# Fitting a nanobody to the helical face of RpfG

The surface this nanobody covers on RpfG, a cyclic di-GMP phosphodiesterase response regulator from Flavobacteriaceae, is mostly helical. It offers a tryptophan, a methionine and a histidine, with charged side chains among them.

Target sequence: MNNLSFFLIDDDEIFQFIMKNTIAEISPDIKIKFFSDGEKGMDFLKQNLGAATNLPDIILLDVNMPFMDGWEFLKEYKSLQTQIKKDVNIYLLTSSNNPHDIAMAKEISELSGYLVKPISKEGIKNLITNFPTTKWYNNEF

Starting nanobody: QVQLQESGGGLVQAGGSLRLSCAASGSISGGAQMTWYRQAPGKQREWVATMEPSGSTFYASSVEGRFTLSRDNAKNTVYLQMNSLKPEDTAVYYCNLYRDDVDYWGQGTQVTVSS

Structure prediction before any mutation:
Amino acid sequence: MNNLSFFLIDDDEIFQFIMKNTIAEISPDIKIKFFSDGEKGMDFLKQNLGAATNLPDIILLDVNMPFMDGWEFLKEYKSLQTQIKKDVNIYLLTSSNNPHDIAMAKEISELSGYLVKPISKEGIKNLITNFPTTKWYNNEF
Amino acid sequence: QVQLQESGGGLVQAGGSLRLSCAASGSISGGAQMTWYRQAPGKQREWVATMEPSGSTFYASSVEGRFTLSRDNAKNTVYLQMNSLKPEDTAVYYCNLYRDDVDYWGQGTQVTVSS
């Protein structure tokens, strides 16, 4: 079965708790690591570039965070991406249906998806089942 | 209610430069997301570039490295510097301001790049 590793980068502790429980219900073997802002998540990635086993398969990235927001994280991730030696799927999570954010997200090659919270258990299962899909076109509704 | 006016379009030869301006009738500080779109004849409107309220900028792959966003909060104006223009950049360019779930659109400015 899948031994996938998730990073959740989101400053909402209630959402972190909900996601921890949801993933545990799907599979106790799936690992999840939590970061309260983009800067902490980015620092961890930079410190672990040579250790693929410490790197995530899937990043769930909140847009609205203090210090380094989700868009700023993606800008820095782009410069780091060539040093990451595995497939990583990044999904932006937000409470916003802003059509301009959707238009922009479709042009960011580092993203695998742009999703509006809340995310159902079935939505999380779909992310796991579709890994490691890198094509954006298969996520259209 | 905010009004937007684009300017700076025109006819230019390939390889040339233009600077588009989007002047707002009200403050663009305080959470405004500023976006440029373009629409060529017979094509759908496409995203060109966005400036987030933080000042961070993002560009479509077709224009990255050639186009640069900037703003002047004192003049409530956003600029799109377009360098190394190509015939496929020919379009009507539209400015959008998005704030508090409300869109404001300019009327557009024509950019024509001759070969």

Numbering runs sequentially along each chain, without an antibody numbering scheme. At the start, the binder's CDR2 loop lies against the target's Trp71 and Met104, CDR1 reaches Asn98 and Asp101, and CDR3 joins framework residues around His100.

All structures and binding outcomes here are computed by a model, not measured. Each step edits the incumbent, the best design so far.

## 1. What does S56T do in CDR2?

Prediction: computed binding is about unchanged, and the edit is not kept. The binder's Ser56 only grazes the target's Glu72, whereas threonine rests against Lys75. Elsewhere, binder Phe58 and Asp103 gain packing against target Ile108 and His100 respectively, while binder Tyr98 loses touch with target Pro99. These shifts may offset one another.

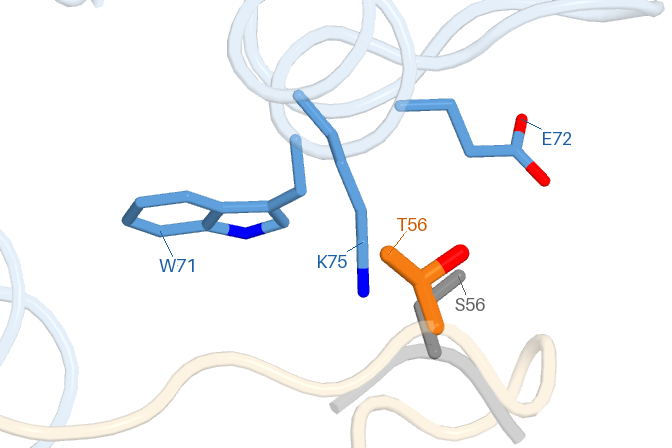
S56T beside target Trp71, Glu72 and Lys75, with the old side chain gray, the new one orange and target residues blue. Each close-up shows one of several predicted models, with close polar atoms joined by dashes; a bond that most other predictions lack is treated as absent in the text.

## 2. How does a shorter acid, E52D, fare?

Prediction: a large loss, so the starting design stays. The binder's Glu52 lies against the target's Trp71, close to the like-charged Asp101. With aspartate, the model cannot place the nanobody reliably. The shorter side chain may give up packing while keeping the repulsion.

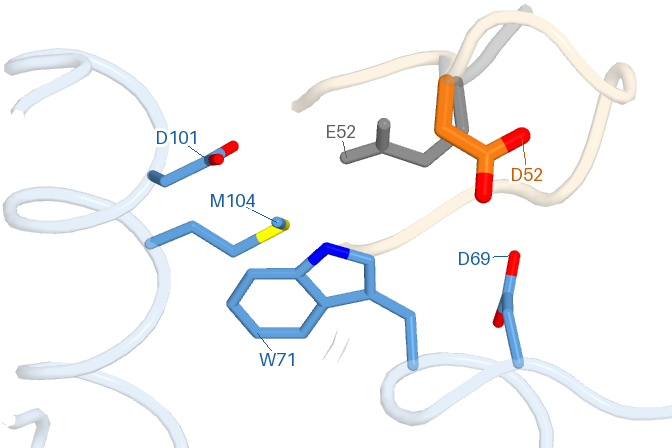
E52D overlaid on the incumbent's pose, with target Asp69, Trp71, Asp101 and Met104.

## 3. What happens when T50Y adds a ring?

Prediction: computed binding drops sharply, and Thr50 stays. This small CDR2 residue touches the target's Met104. The tyrosine variant has no dependable docked position, plausibly because the ring needs more room than the site offers.

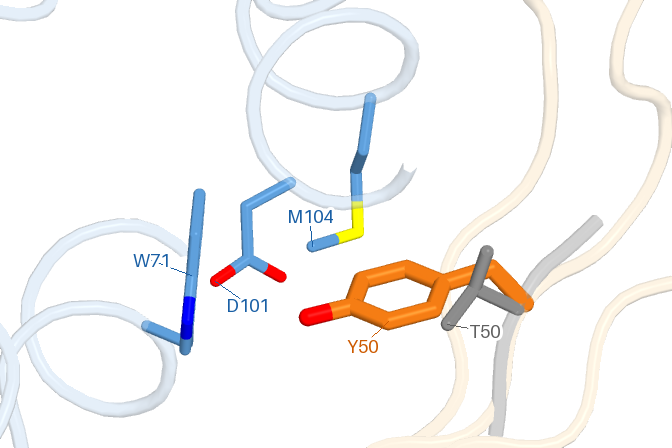
T50Y overlaid on the incumbent's pose, with target Trp71, Asp101 and Met104.

## 4. What does Y98Q do in CDR3?

Prediction: the variant is far less likely to bind, by the model, and is dropped. The binder's Tyr98 lies across the target's Asn98, Pro99 and His100. Glutamine leaves the complex uncertain, probably because a flexible amide cannot replace that broad, flat surface.

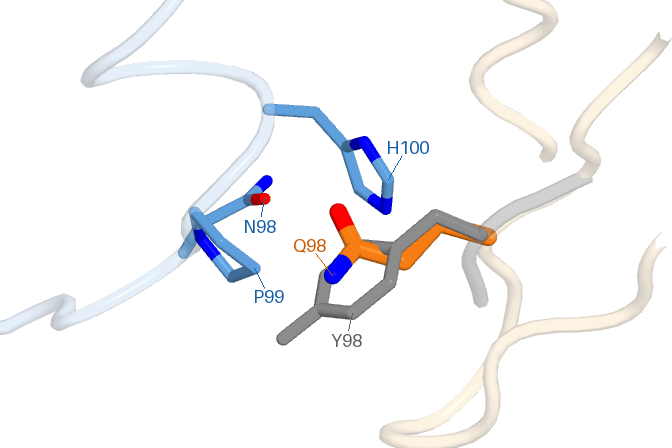
Y98Q overlaid on the incumbent's pose, with target Asn98, Pro99 and His100.

## 5. How does Q33N play out in CDR1?

Prediction: a large loss, so Gln33 stays. It hydrogen-bonds to both Asn98 and Asp101 on the target. Asparagine carries the same amide on a chain one carbon shorter, yet gives no trustworthy complex, which suggests that reach matters.

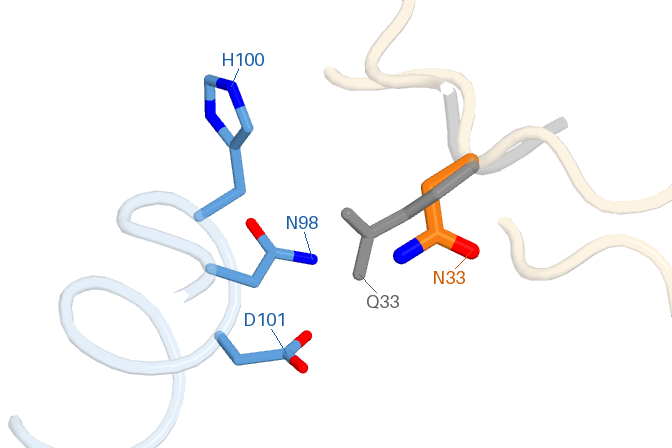
Q33N overlaid on the incumbent's pose, with target Asn98, His100 and Asp101.

## 6. What comes of adding a charge with S54E?

Prediction: computed binding goes far down, and the edit is discarded. The binder's Ser54 has no consistent partner, but glutamate here leaves the docking unresolved. The target's Asp69 and Glu72 are nearby, so repulsion is a likely cause.

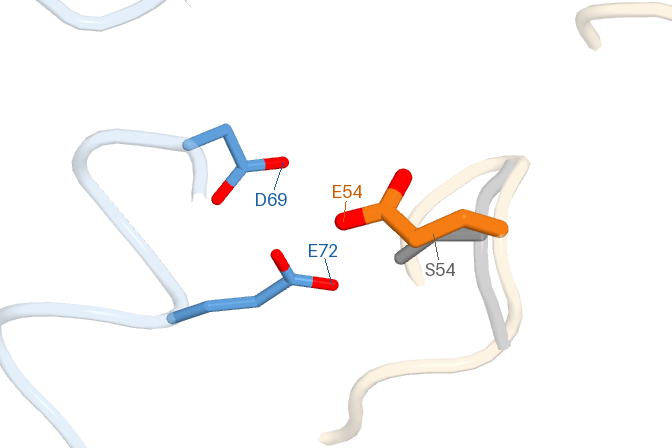
S54E overlaid on the incumbent's pose, with target Asp69 and Glu72.

## 7. What changes with F58L?

Prediction: computed binding holds about level, and the incumbent keeps Phe58. Leucine touches the same target residues, Trp71 and Met104. Hydrophobic bulk seems sufficient at this CDR2 position, at least in the starting design.

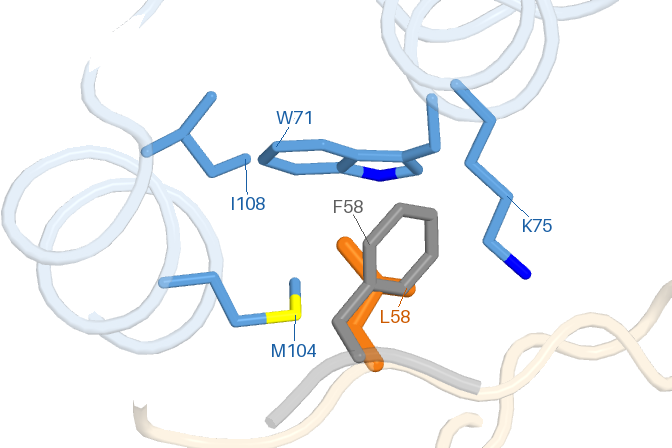
F58L with target Trp71, Lys75, Met104 and Ile108.

## 8. How does CDR3 respond to N96Y?

Prediction: a large loss, and Asn96 remains. It both touches and hydrogen-bonds to the target's His100. Tyrosine yields no reliable arrangement, perhaps because it crowds a histidine already surrounded by binder side chains.

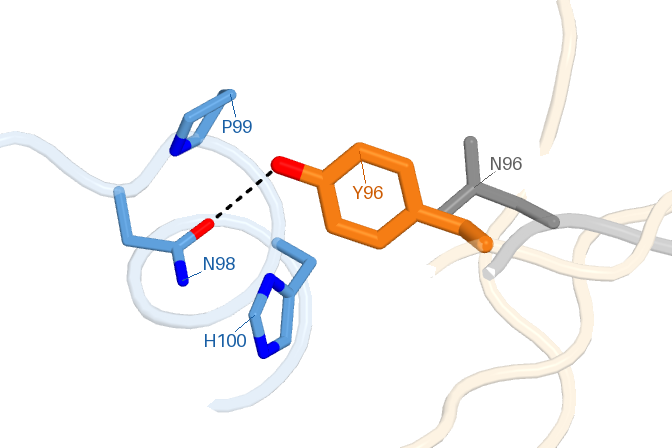
N96Y with target Asn98, Pro99 and His100.

## 9. What does a lysine bring in S56K?

Prediction: modelled binding is weaker, so the edit is set aside. Where the binder's serine skims the target's Glu72, lysine lies against it and forms a salt bridge. However, binder Thr57 loses its backbone hydrogen bond to target Lys75. The new charge pair may be worth less than that bond.

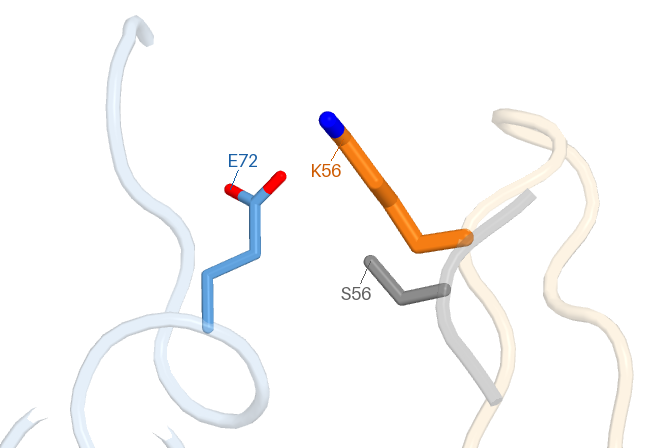
S56K with target Glu72.

## 10. What follows from T50D?

Prediction: computed binding falls steeply, and Thr50 again stays. The model finds no convincing fit for the variant. Threonine touches the target's nonpolar Met104, and putting a carboxylate there probably strips away its water with nothing in return.

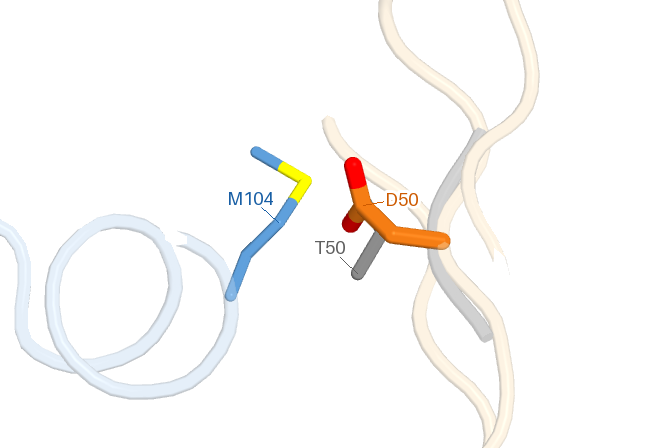
T50D overlaid on the incumbent's pose, with target Met104.

## 11. Where does Y98D lead?

Prediction: to a large loss, leaving the incumbent in place. Like glutamine, aspartate gives no settled complex. Both results suggest that the binder needs its ring spread over the target's Asn98, Pro99 and His100.

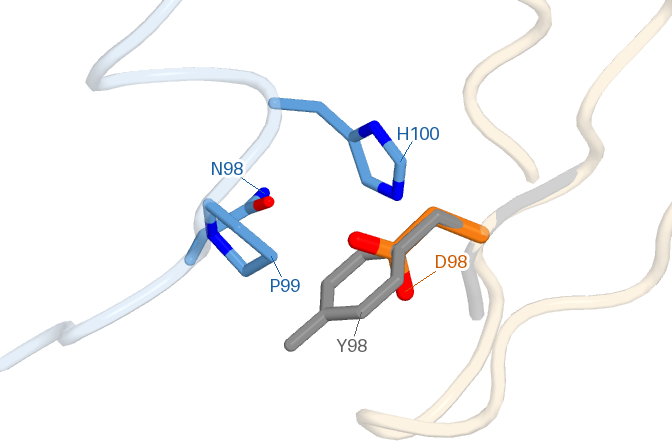
Y98D overlaid on the incumbent's pose, with target Asn98, Pro99 and His100.

## 12. What is the effect of E52H?

Prediction: computed binding goes up, and E52H is carried forward. The binder's histidine keeps glutamate's contact with target Trp71, adds one with Met104, and hydrogen-bonds to Asp101. Replacing a like-charge encounter with a hydrogen bond, along with the extra packing, probably explains the gain.

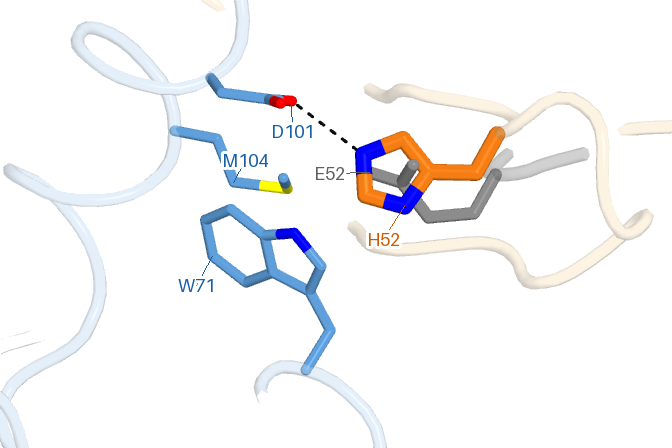
E52H with target Trp71, Asp101 and Met104.

## 13. How does a different ring, H52F, compare?

Prediction: modelled binding is much weaker, so His52 stays. The variant cannot be docked with confidence. Phenylalanine could in principle cover the target's Trp71 and Met104, but it is larger and cannot hydrogen-bond to Asp101. Either difference could be responsible.

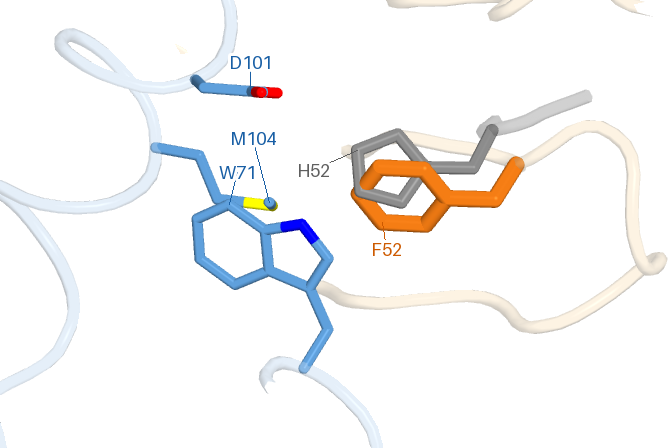
H52F overlaid on the incumbent's pose, with target Trp71, Asp101 and Met104.

## 14. What does S56T do alongside the binder's His52?

Prediction: a gain, making E52H+S56T the incumbent. As in step 1, threonine trades a glancing touch on target Glu72 for packing against Lys75, and binder Phe58 reaches target Ile108. This time no contact is lost elsewhere, which may explain the difference. An edit that is neutral in one design can help in another.

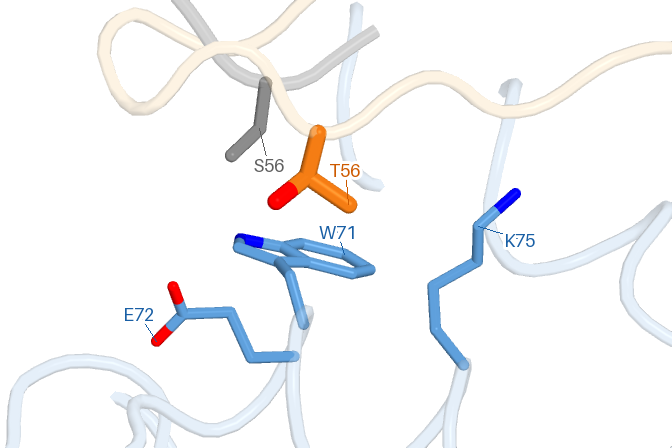
S56T with target Trp71, Glu72 and Lys75.

## 15. What happens when D103S removes a charge?

Prediction: little change in computed binding, and Asp103 is retained. Serine at this CDR3 position preserves the hydrogen bond to the target's His100 but not the packing. The negative charge appears dispensable.

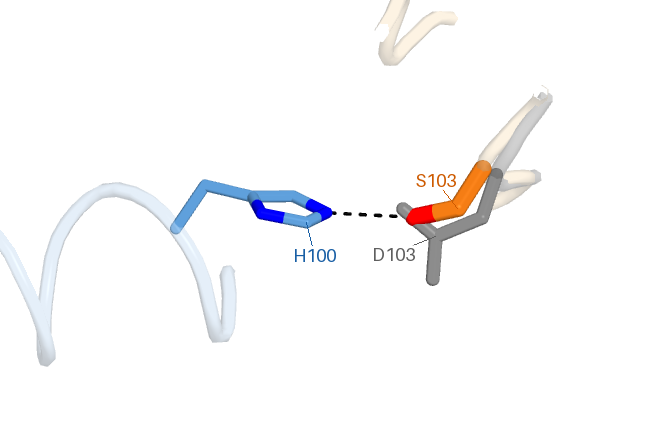
D103S with target His100.

## 16. How does S54R affect the design?

Prediction: it is more likely to bind, by the model, and S54R joins the incumbent. The binder's Ser54 only brushes the target's Asp69. Arginine forms salt bridges with both Asp69 and Glu72 and hydrogen-bonds to the backbone of target Phe67. Together with the loss from S54E, this suggests that the acidic patch favors a positive partner at position 54.

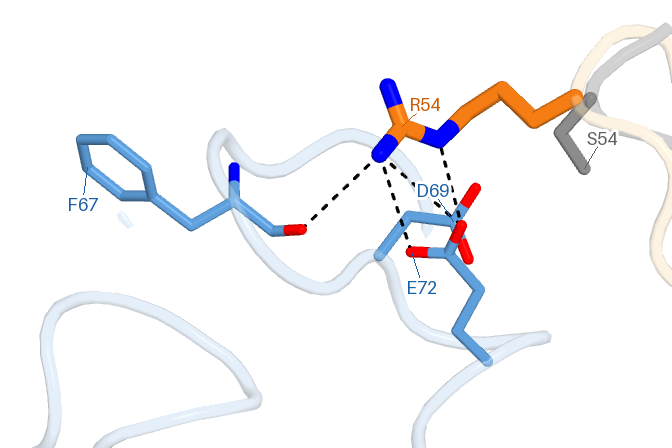
S54R with target Phe67, Asp69 and Glu72.

## 17. What does a longer side chain do in T56Q?

Prediction: computed binding goes far down, and Thr56 stays. Threonine now sits against the target's Trp71 and Lys75. Glutamine exchanges both contacts for a hydrogen bond to target Asp69, and binder Phe58 loses target Ile108. As with lysine, a long side chain here seems to gain a polar contact at the expense of the surrounding fit.

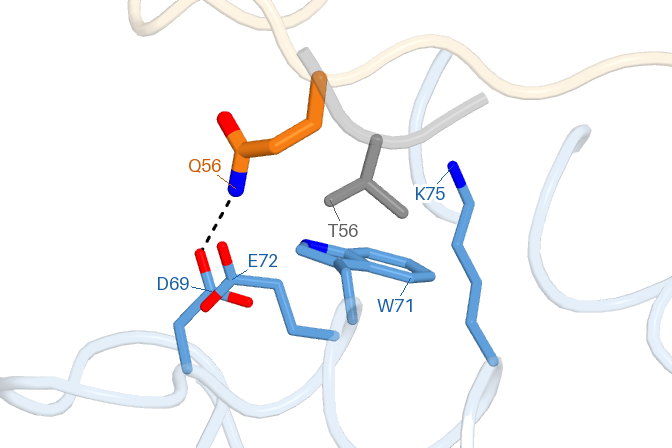
T56Q with target Asp69, Trp71, Glu72 and Lys75.

## The resulting design

The best design is E52H+S54R+S56T, with all three edits in CDR2. Its predicted binding is far stronger than the starting nanobody's, and the model is confident in its interface.

Final sequence: QVQLQESGGGLVQAGGSLRLSCAASGSISGGAQMTWYRQAPGKQREWVATMHPRGTTFYASSVEGRFTLSRDNAKNTVYLQMNSLKPEDTAVYYCNLYRDDVDYWGQGTQVTVSS

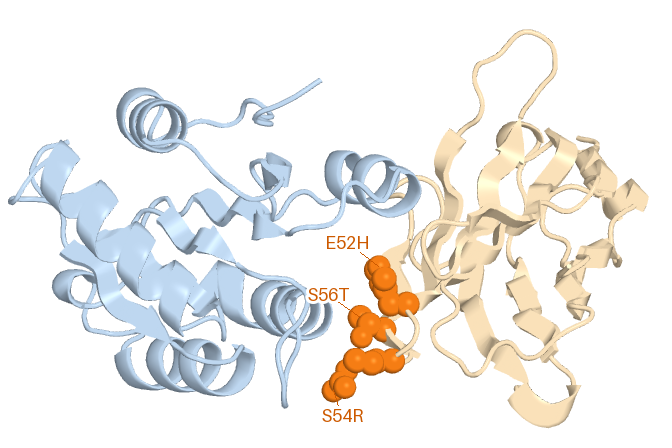
The whole final complex, with the target pale blue, the binder pale orange and the side chains of E52H+S54R+S56T as orange spheres.

## What this target wants from a binder

Around the target's His100, the predictions favor an aromatic and polar enclosure. The binder's Tyr37, Asn96 and Asp103 supply hydrogen bonds, with serine an acceptable substitute at 103, while Tyr98 and Trp105 add ring surface. Nearby, binder Gln33 has the length to reach target Asn98 and Asp101.

Over the target's Trp71 and Met104, they favor a close fit: threonine at binder positions 50 and 56, a hydrophobic residue at 58, and histidine at 52, which also hydrogen-bonds to Asp101. Among the charged target residues, Asp69 and Glu72 pair with binder Arg54, Lys78 pairs with binder Glu64, and Lys75 hydrogen-bonds to the backbone of binder Thr57.

In the binder, the predictions argue against acids at 50, 52, 54 and 98, tyrosine at 50 or 96, and phenylalanine at 52. They also disfavor shortening Gln33, removing the ring at 98, or putting a long side chain at 56, even when it makes a new salt bridge or hydrogen bond.